# Fitting a Minibinder to a Bacterial MSMEG_0570 Family Protein

How does a helix grip a surface that mixes aromatic rings, serine hydroxyls, exposed backbone and both kinds of charge? Each polar group it covers gives up water and needs a partner in return. That is the problem posed by our target, a bacterial MSMEG_0570 family protein.

Target sequence: MPEMCFQIRWPDGQEENCYSPSLVIGDFLTPGQQYPVRDFVARCEQALTEASSRVQQKYGYFCSSAMDQLGRIQERAGHFETDPDGSVAVEAFKPGRR

Starting 89-residue binder: HMSLKELLNDEDDSDEMLKIQIPYMELYIKEYEEKVKGSSEEIKYVLRLIQGQFDVVLRYRDKDVEKAKRILRNIKGMFKLLVRMVENQ

This is the structural model for those sequences.
Amino acid sequence: MPEMCFQIRWPDGQEENCYSPSLVIGDFLTPGQQYPVRDFVARCEQALTEASSRVQQKYGYFCSSAMDQLGRIQERAGHFETDPDGSVAVEAFKPGRR
Amino acid sequence: HMSLKELLNDEDDSDEMLKIQIPYMELYIKEYEEKVKGSSEEIKYVLRLIQGQFDVVLRYRDKDVEKAKRILRNIKGMFKLLVRMVENQ
């Protein structure tokens, strides 16, 4: 069950390396695609919540890393609340935690 | 000196104990990185989950101490599981 990172670029050009404990993020995001900020956040919420749920179902402990990543995405997305045309680009997936 | 058993079973929730426990948790994570090299991919994955959550503890230890404490408690539970998995392999 390999974990992975997804590399993104926010509407202001800032890049971020985001973590998922599960490959399930690939069911919601595609490298090379751009998503309106609100759509990106909704996709991340579904994916990271599912990833954490899978960890909890199998091992009995929720994945704090997945939920922390979601919270940081939600916080950063708030900076673009007034930019309806802003998009997040998904640049790459990388295996591993970093 | 705090043993792994003492670390995993310590229920002291003080800010001072958090500061003490963090370097011990780091020590035992590094010890288990070596210990699980010959283990199943599932056991290695559980250790990596612990490592990822420990990074969050380090992020919040000076920003939101109560969150860091909650996450460290979750890590201790998961580490107990890791120990049992390694013992039963």

The binder meets the target through its third and fourth helices. Every structure and binding outcome here is a prediction, with no experimental measurement behind it. Each mutant is compared with the parent, the best design up to that point.

## 1. R59->Y

Problem: Binder R59, on helix 3, forms a salt bridge with target D68 but lies against the like-charged R72. What does R59->Y do?

Solution: It is predicted to diminish binding. The tyrosine only grazes R72 and gives up the salt bridge, which probably outweighs any relief from repulsion.

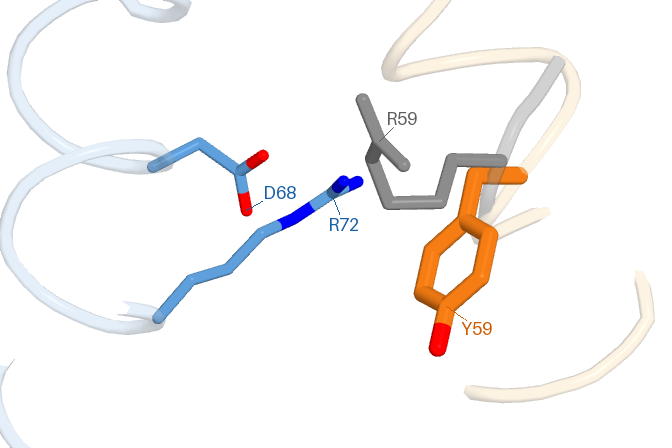
R59->Y beside target D68 and R72, with the old side chain gray, the new one orange and target residues blue. Each close-up shows one of several predicted models, with close polar atoms joined by dashes; some don't hold up in repeat predictions, and the text doesn't count them.

## 2. L18->F and Q53->D

Problem: Binder L18, on helix 2, has no lasting target contact. Q53, on helix 3, hydrogen-bonds to target S64 and, through its own backbone, to S65. How do L18->F and Q53->D fare together?

Solution: Predicted affinity rises, and this mutant becomes the parent. F18 stays off the interface, while D53 hydrogen-bonds to target Y61, the S65 side chain and the backbone of S64 and S65. A carboxylate suits such a cluster of donors, making D53 the likelier cause, though the mutations are not separated.

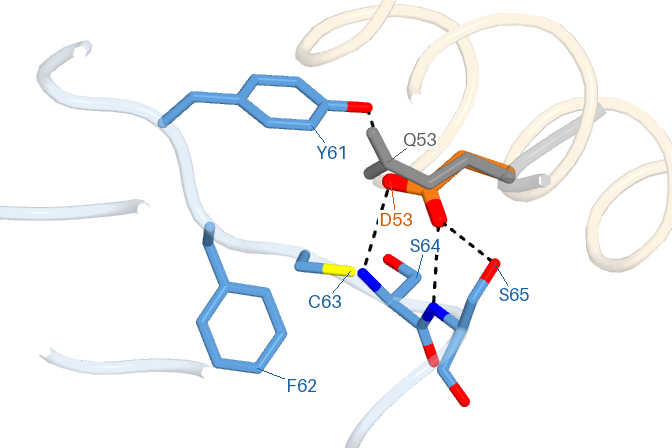
Q53->D with target Y61, F62, C63, S64 and S65.

## 3. N74->Q

Problem: In this parent, binder N74 on helix 4 only brushes target Y61 and F62. What comes of the longer amide in N74->Q?

Solution: The mutation is computed to be unfavorable. Q74 gains a hydrogen bond to target S64, so the contacts do not explain the decline.

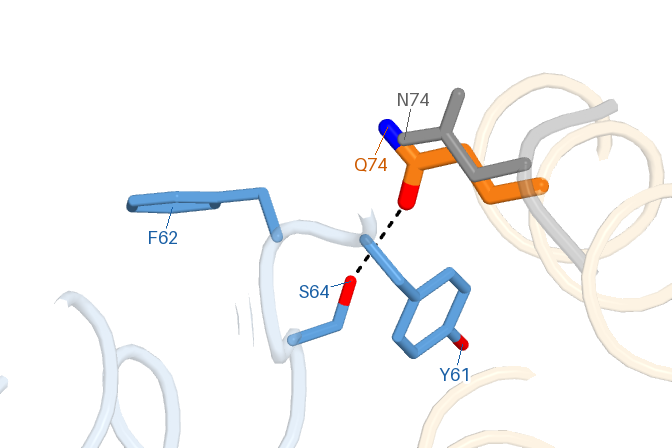
N74->Q near target Y61, F62 and S64.

## 4. V56->K

Problem: Binder V56, on helix 3, rests against target D68. How does V56->K, a positive charge beside that acid, perform?

Solution: Predicted affinity falls. K56 pairs with D68 but also approaches target R72, and the backbone of binder G52 and D53 loses its hydrogen bonds to target S65. The longer side chain may disturb how the helix sits.

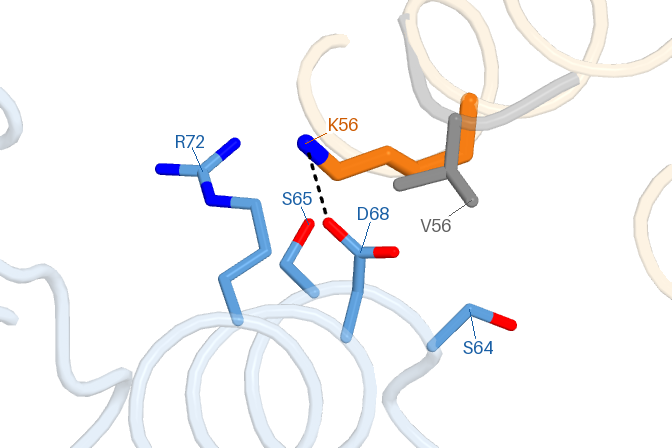
V56->K with target S64, S65, D68 and R72.

## 5. E42->L and V56->R

Problem: Binder E42, on helix 3, makes a salt bridge to target K58 and a hydrogen bond to Y59, while V56 touches target D68. What follows from E42->L with V56->R?

Solution: The pair is predicted to be strongly deleterious, and no reliable complex emerges. Leucine cannot replace the acid's bonds, and arginine may crowd position 56; either could be responsible.

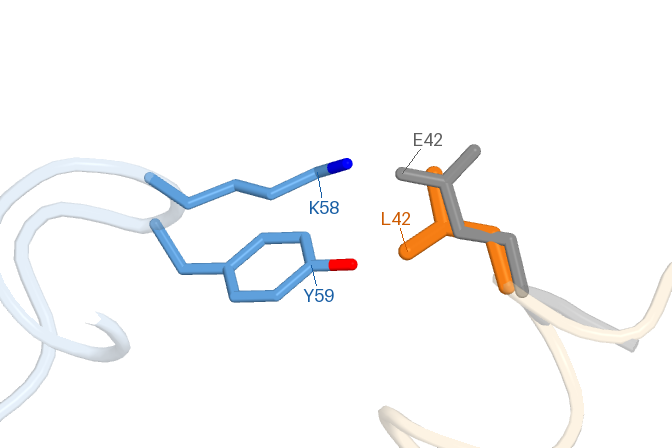
E42->L, overlaid on the parent's pose, with target K58 and Y59.

## 6. D53->N

Problem: Binder D53 hydrogen-bonds to target Y61, S64 and S65. D53->N keeps the shape and removes the charge. Does that matter?

Solution: The amide is predicted to diminish binding. N53 keeps the bond to the S64 backbone but loses those to Y61 and S65. Asparagine swaps an acceptor oxygen for a donor group, which likely suits this site less well.

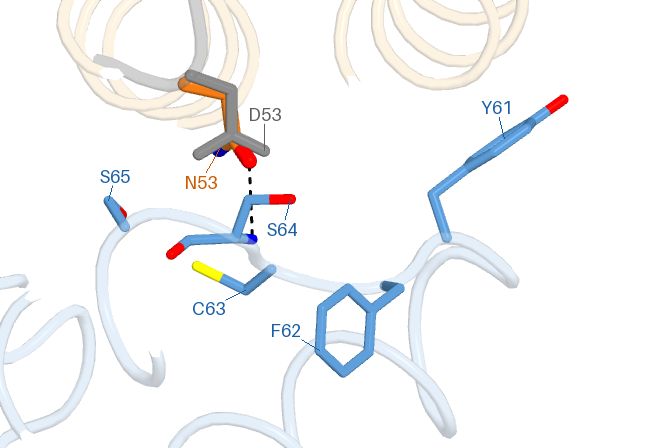
D53->N beside target residues Y61 through S65.

## 7. I71->T and I75->V

Problem: On helix 4, binder I71 leans on target S64, and I75 skims target Y61. What happens when I71->T and I75->V shrink both?

Solution: The combination is computed to be unfavorable. T71 hardly reaches S64, V75 has no persistent contact, and binder D53 no longer nestles against Y61. Looser packing is a plausible cause, with neither mutation singled out.

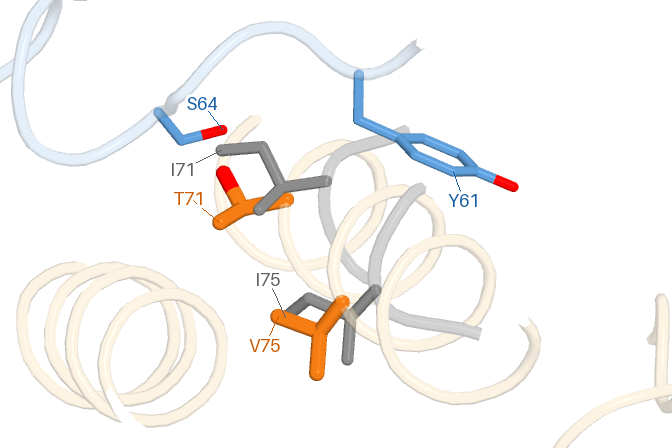
I71->T and I75->V with target Y61 and S64.

## 8. V56->F

Problem: Binder V56 contacts target D68. What does V56->F, bulk without charge, achieve?

Solution: Predicted affinity drops. The ring spreads over target S64, S65 and D68, but the binder's backbone bonds to S65 disappear, as with lysine. That shared loss suggests crowding.

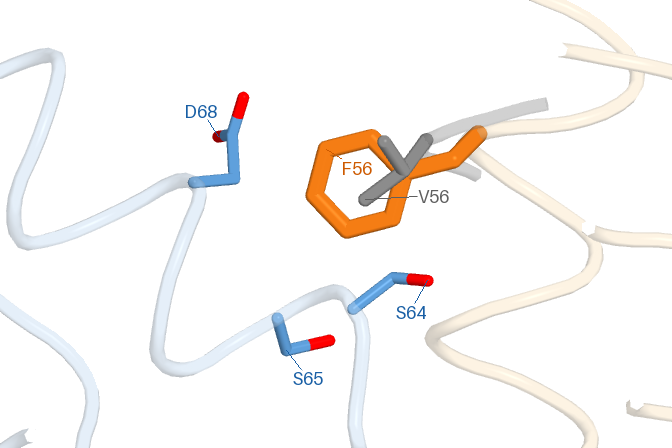
V56->F against target S64, S65 and D68.

## 9. D53->P

Problem: Binder D53 bonds to target Y61, S64 and S65, using both side chain and backbone. How does D53->P change things?

Solution: It is predicted to diminish binding sharply. P53 merely touches S64, and binder Y60 loses its hydrogen bond to target D68. Proline removes the carboxylate and probably strains helix 3 as well.

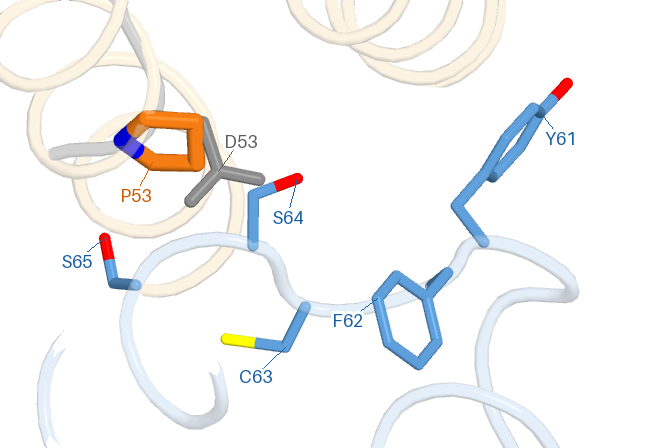
D53->P with target residues Y61 through S65.

## 10. E42->D and D53->E

Problem: Binder E42 engages target K58 and Y59, and D53 engages target Y61, S64 and S65. What if E42->D and D53->E exchange the acids' lengths?

Solution: The exchange is predicted to be neutral, and the parent stays. D42 keeps the K58 salt bridge without the Y59 bond; E53 bonds to both serines but not Y61. Charge seems to matter more than length, although opposing effects could cancel.

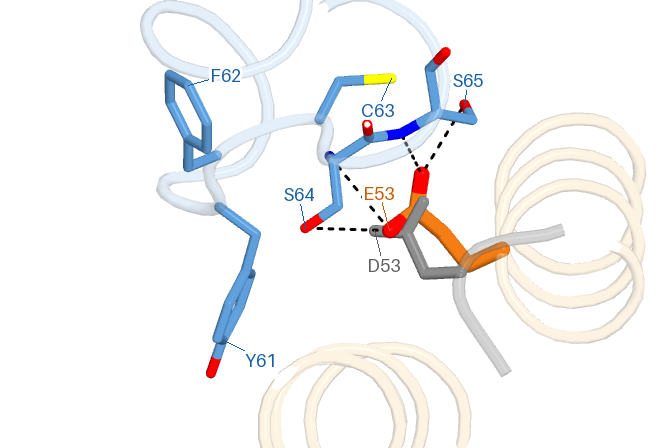
D53->E beside target residues Y61 through S65.

## 11. E41->D and E42->Y

Problem: Binder E41, on helix 3, has no regular target partner, while E42 bonds to target K58 and Y59. What do E41->D and E42->Y do?

Solution: Predicted affinity falls steeply, and the model cannot place the binder with confidence. Losing the acid facing K58 is the natural suspect, but E41->D may contribute.

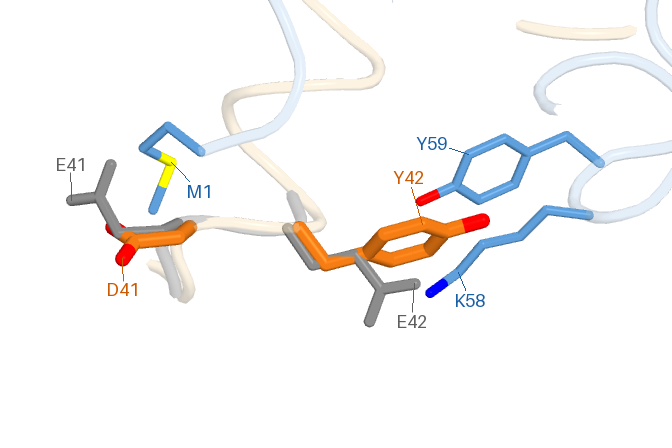
E42->Y and E41->D, overlaid on the parent's pose, with target M1, K58 and Y59.

## 12. D53->L

Problem: Besides hydrogen-bonding, binder D53 lies against target Y61, C63 and S64. How does the similarly branched but nonpolar side chain of D53->L fare?

Solution: It is computed to be highly unfavorable, with no dependable binding geometry. Leucine would presumably cover the target's donors without satisfying them.

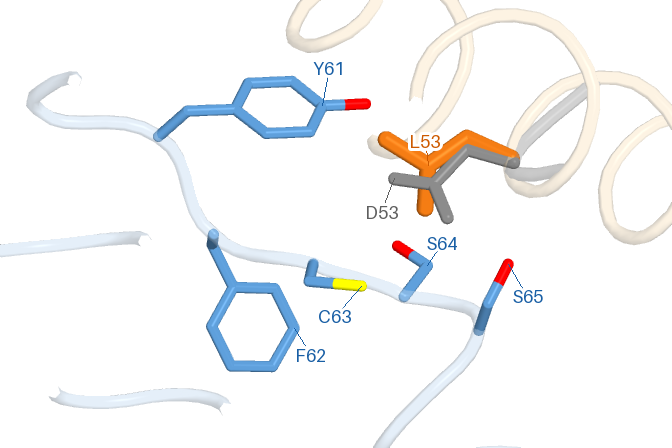
D53->L, overlaid on the parent's pose, with target residues Y61 through S65.

## 13. G52->R

Problem: Binder G52, on helix 3, offers only a backbone hydrogen bond to target S65. What does G52->R do at a site near the target's R97 and R98?

Solution: It is predicted to boost binding, and the mutant becomes the parent. R52 keeps the S65 bond, lies along target Y19 and R98, and hydrogen-bonds to the G96 backbone. Binder E41 also gains a salt bridge to target R97. These contacts, perhaps with better helix stability than glycine gives, appear to outweigh the like charge of R98.

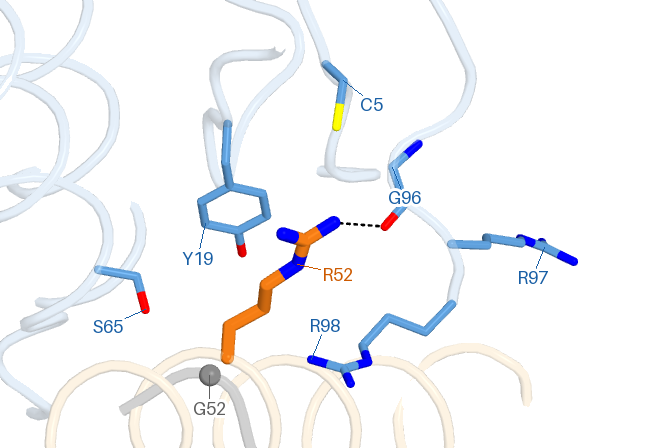
G52->R with target C5, Y19, S65, G96, R97 and R98.

## 14. Y60->N

Problem: Binder Y60, on helix 3, hydrogen-bonds to target D68. What is the effect of Y60->N?

Solution: The mutation is predicted to be neutral and is not kept. N60 scarcely reaches D68, and the binder's backbone bonds to target S65 also lapse. The contacts leave it unclear why this costs so little.

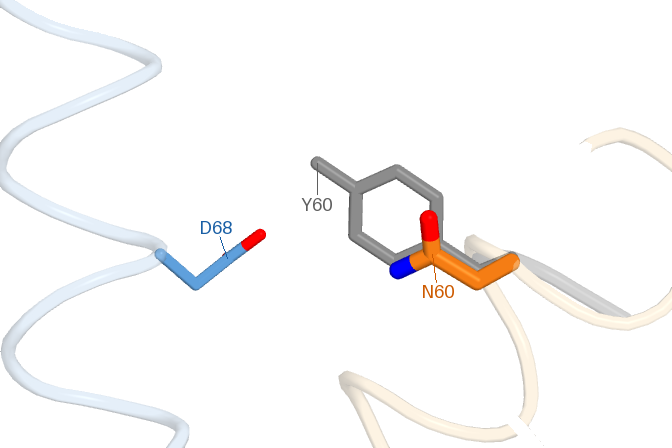
Y60->N near target D68.

## 15. E42->V

Problem: Binder E42 pairs with target K58, and both touches and hydrogen-bonds to target Y59. What does E42->V do alone?

Solution: It is predicted to be severely deleterious, leaving no trustworthy docked structure. This time position 42 is isolated. Since leucine and tyrosine also appear in steep declines and aspartate does not, the acid is probably what counts.

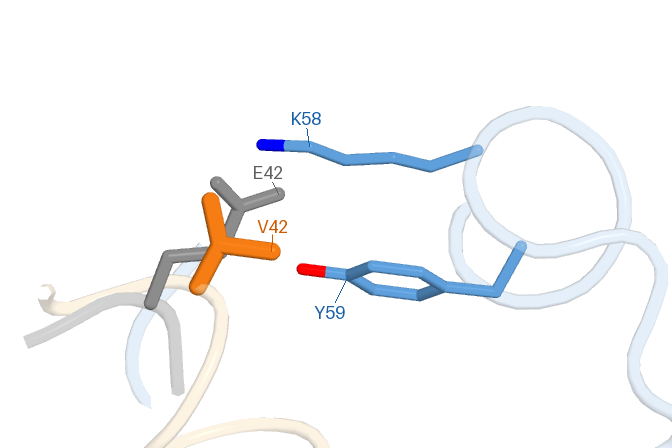
E42->V, overlaid on the parent's pose, with target K58 and Y59.

## 16. D53->L and V56->I

Problem: Binder D53 bonds to target Y61, S64 and S65, and V56 now touches target S65 and D68. How do D53->L and V56->I behave together?

Solution: Predicted affinity plunges, and the binder's placement is uncertain. D53->L alone does the same in the earlier parent, so we learn little about isoleucine at 56.

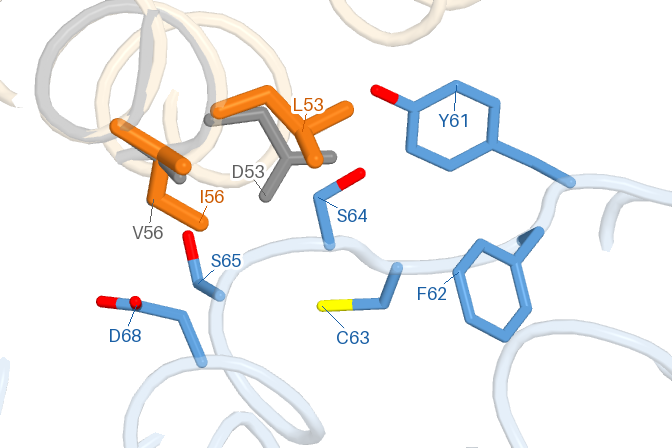
D53->L and V56->I, overlaid on the parent's pose, with target Y61 through S65 and D68.

## 17. V56->A

Problem: Binder V56 sits against target S65 and D68. What does the smaller side chain of V56->A bring?

Solution: It is computed to be unfavorable. A56 keeps only a faint contact with D68. Taken with lysine and phenylalanine, this suggests that valine is about the size the space allows.

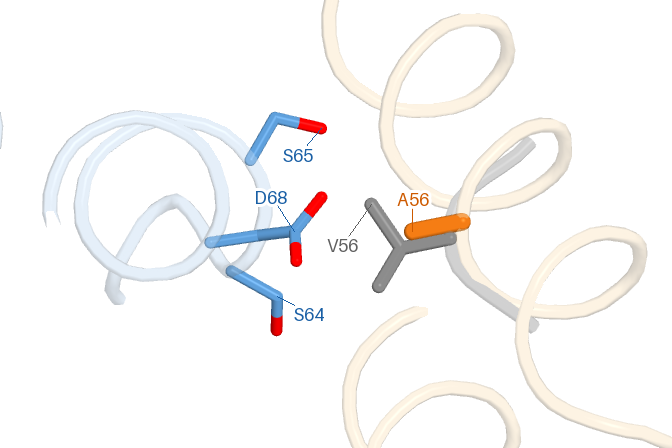
V56->A with target S64, S65 and D68.

## 18. D53->F

Problem: Binder D53 bonds to the target's serines and touches its Y61. How does an aromatic neighbor for that tyrosine, D53->F, fare?

Solution: It is predicted to be strongly deleterious, with no credible complex. Like leucine, phenylalanine offers the donors no side-chain acceptor, and its bulk may add to the cost.

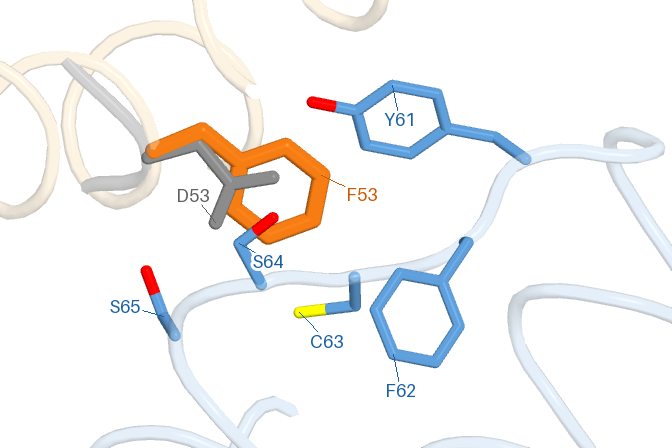
D53->F, overlaid on the parent's pose, with target residues Y61 through S65.

## What this target wants

The best design is mutant 13, carrying L18->F, Q53->D and G52->R. It is predicted to bind far better than the start, through a confidently modelled interface.

Final sequence: HMSLKELLNDEDDSDEMFKIQIPYMELYIKEYEEKVKGSSEEIKYVLRLIQRDFDVVLRYRDKDVEKAKRILRNIKGMFKLLVRMVENQ

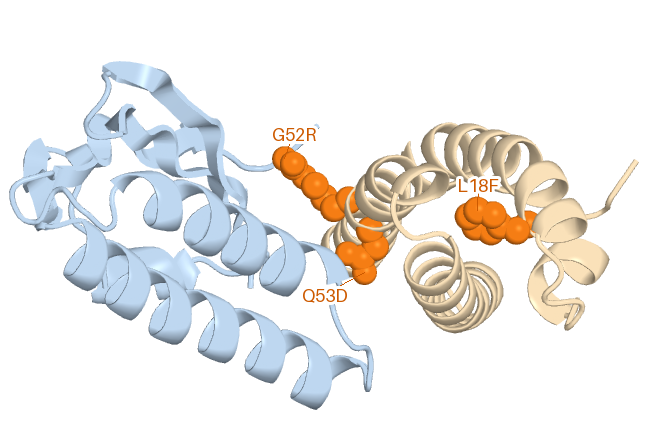
The final complex, target pale blue and binder pale orange, with side chains that differ from the start as orange spheres.

The predictions favor an interface carried by helix 3, with an acid at binder position 42 facing target K58 and Y59, and another at 53 accepting hydrogen bonds around target Y61, S64 and S65. They favor arginine at 52 reaching target Y19 and G96, a compact valine at 56, and arginine at 59 paired with target D68. Position 60 appears more tolerant. Binder Y45, V46, M78 and L81 surround target Y59 in the model, though they are untested.

The computed outcomes argue most strongly against nonpolar or aromatic replacements for either acid, including proline at 53. They also disfavor asparagine at 53, much larger or smaller residues at 56, tyrosine at 59, glutamine at 74, and shrinking 71 and 75 together.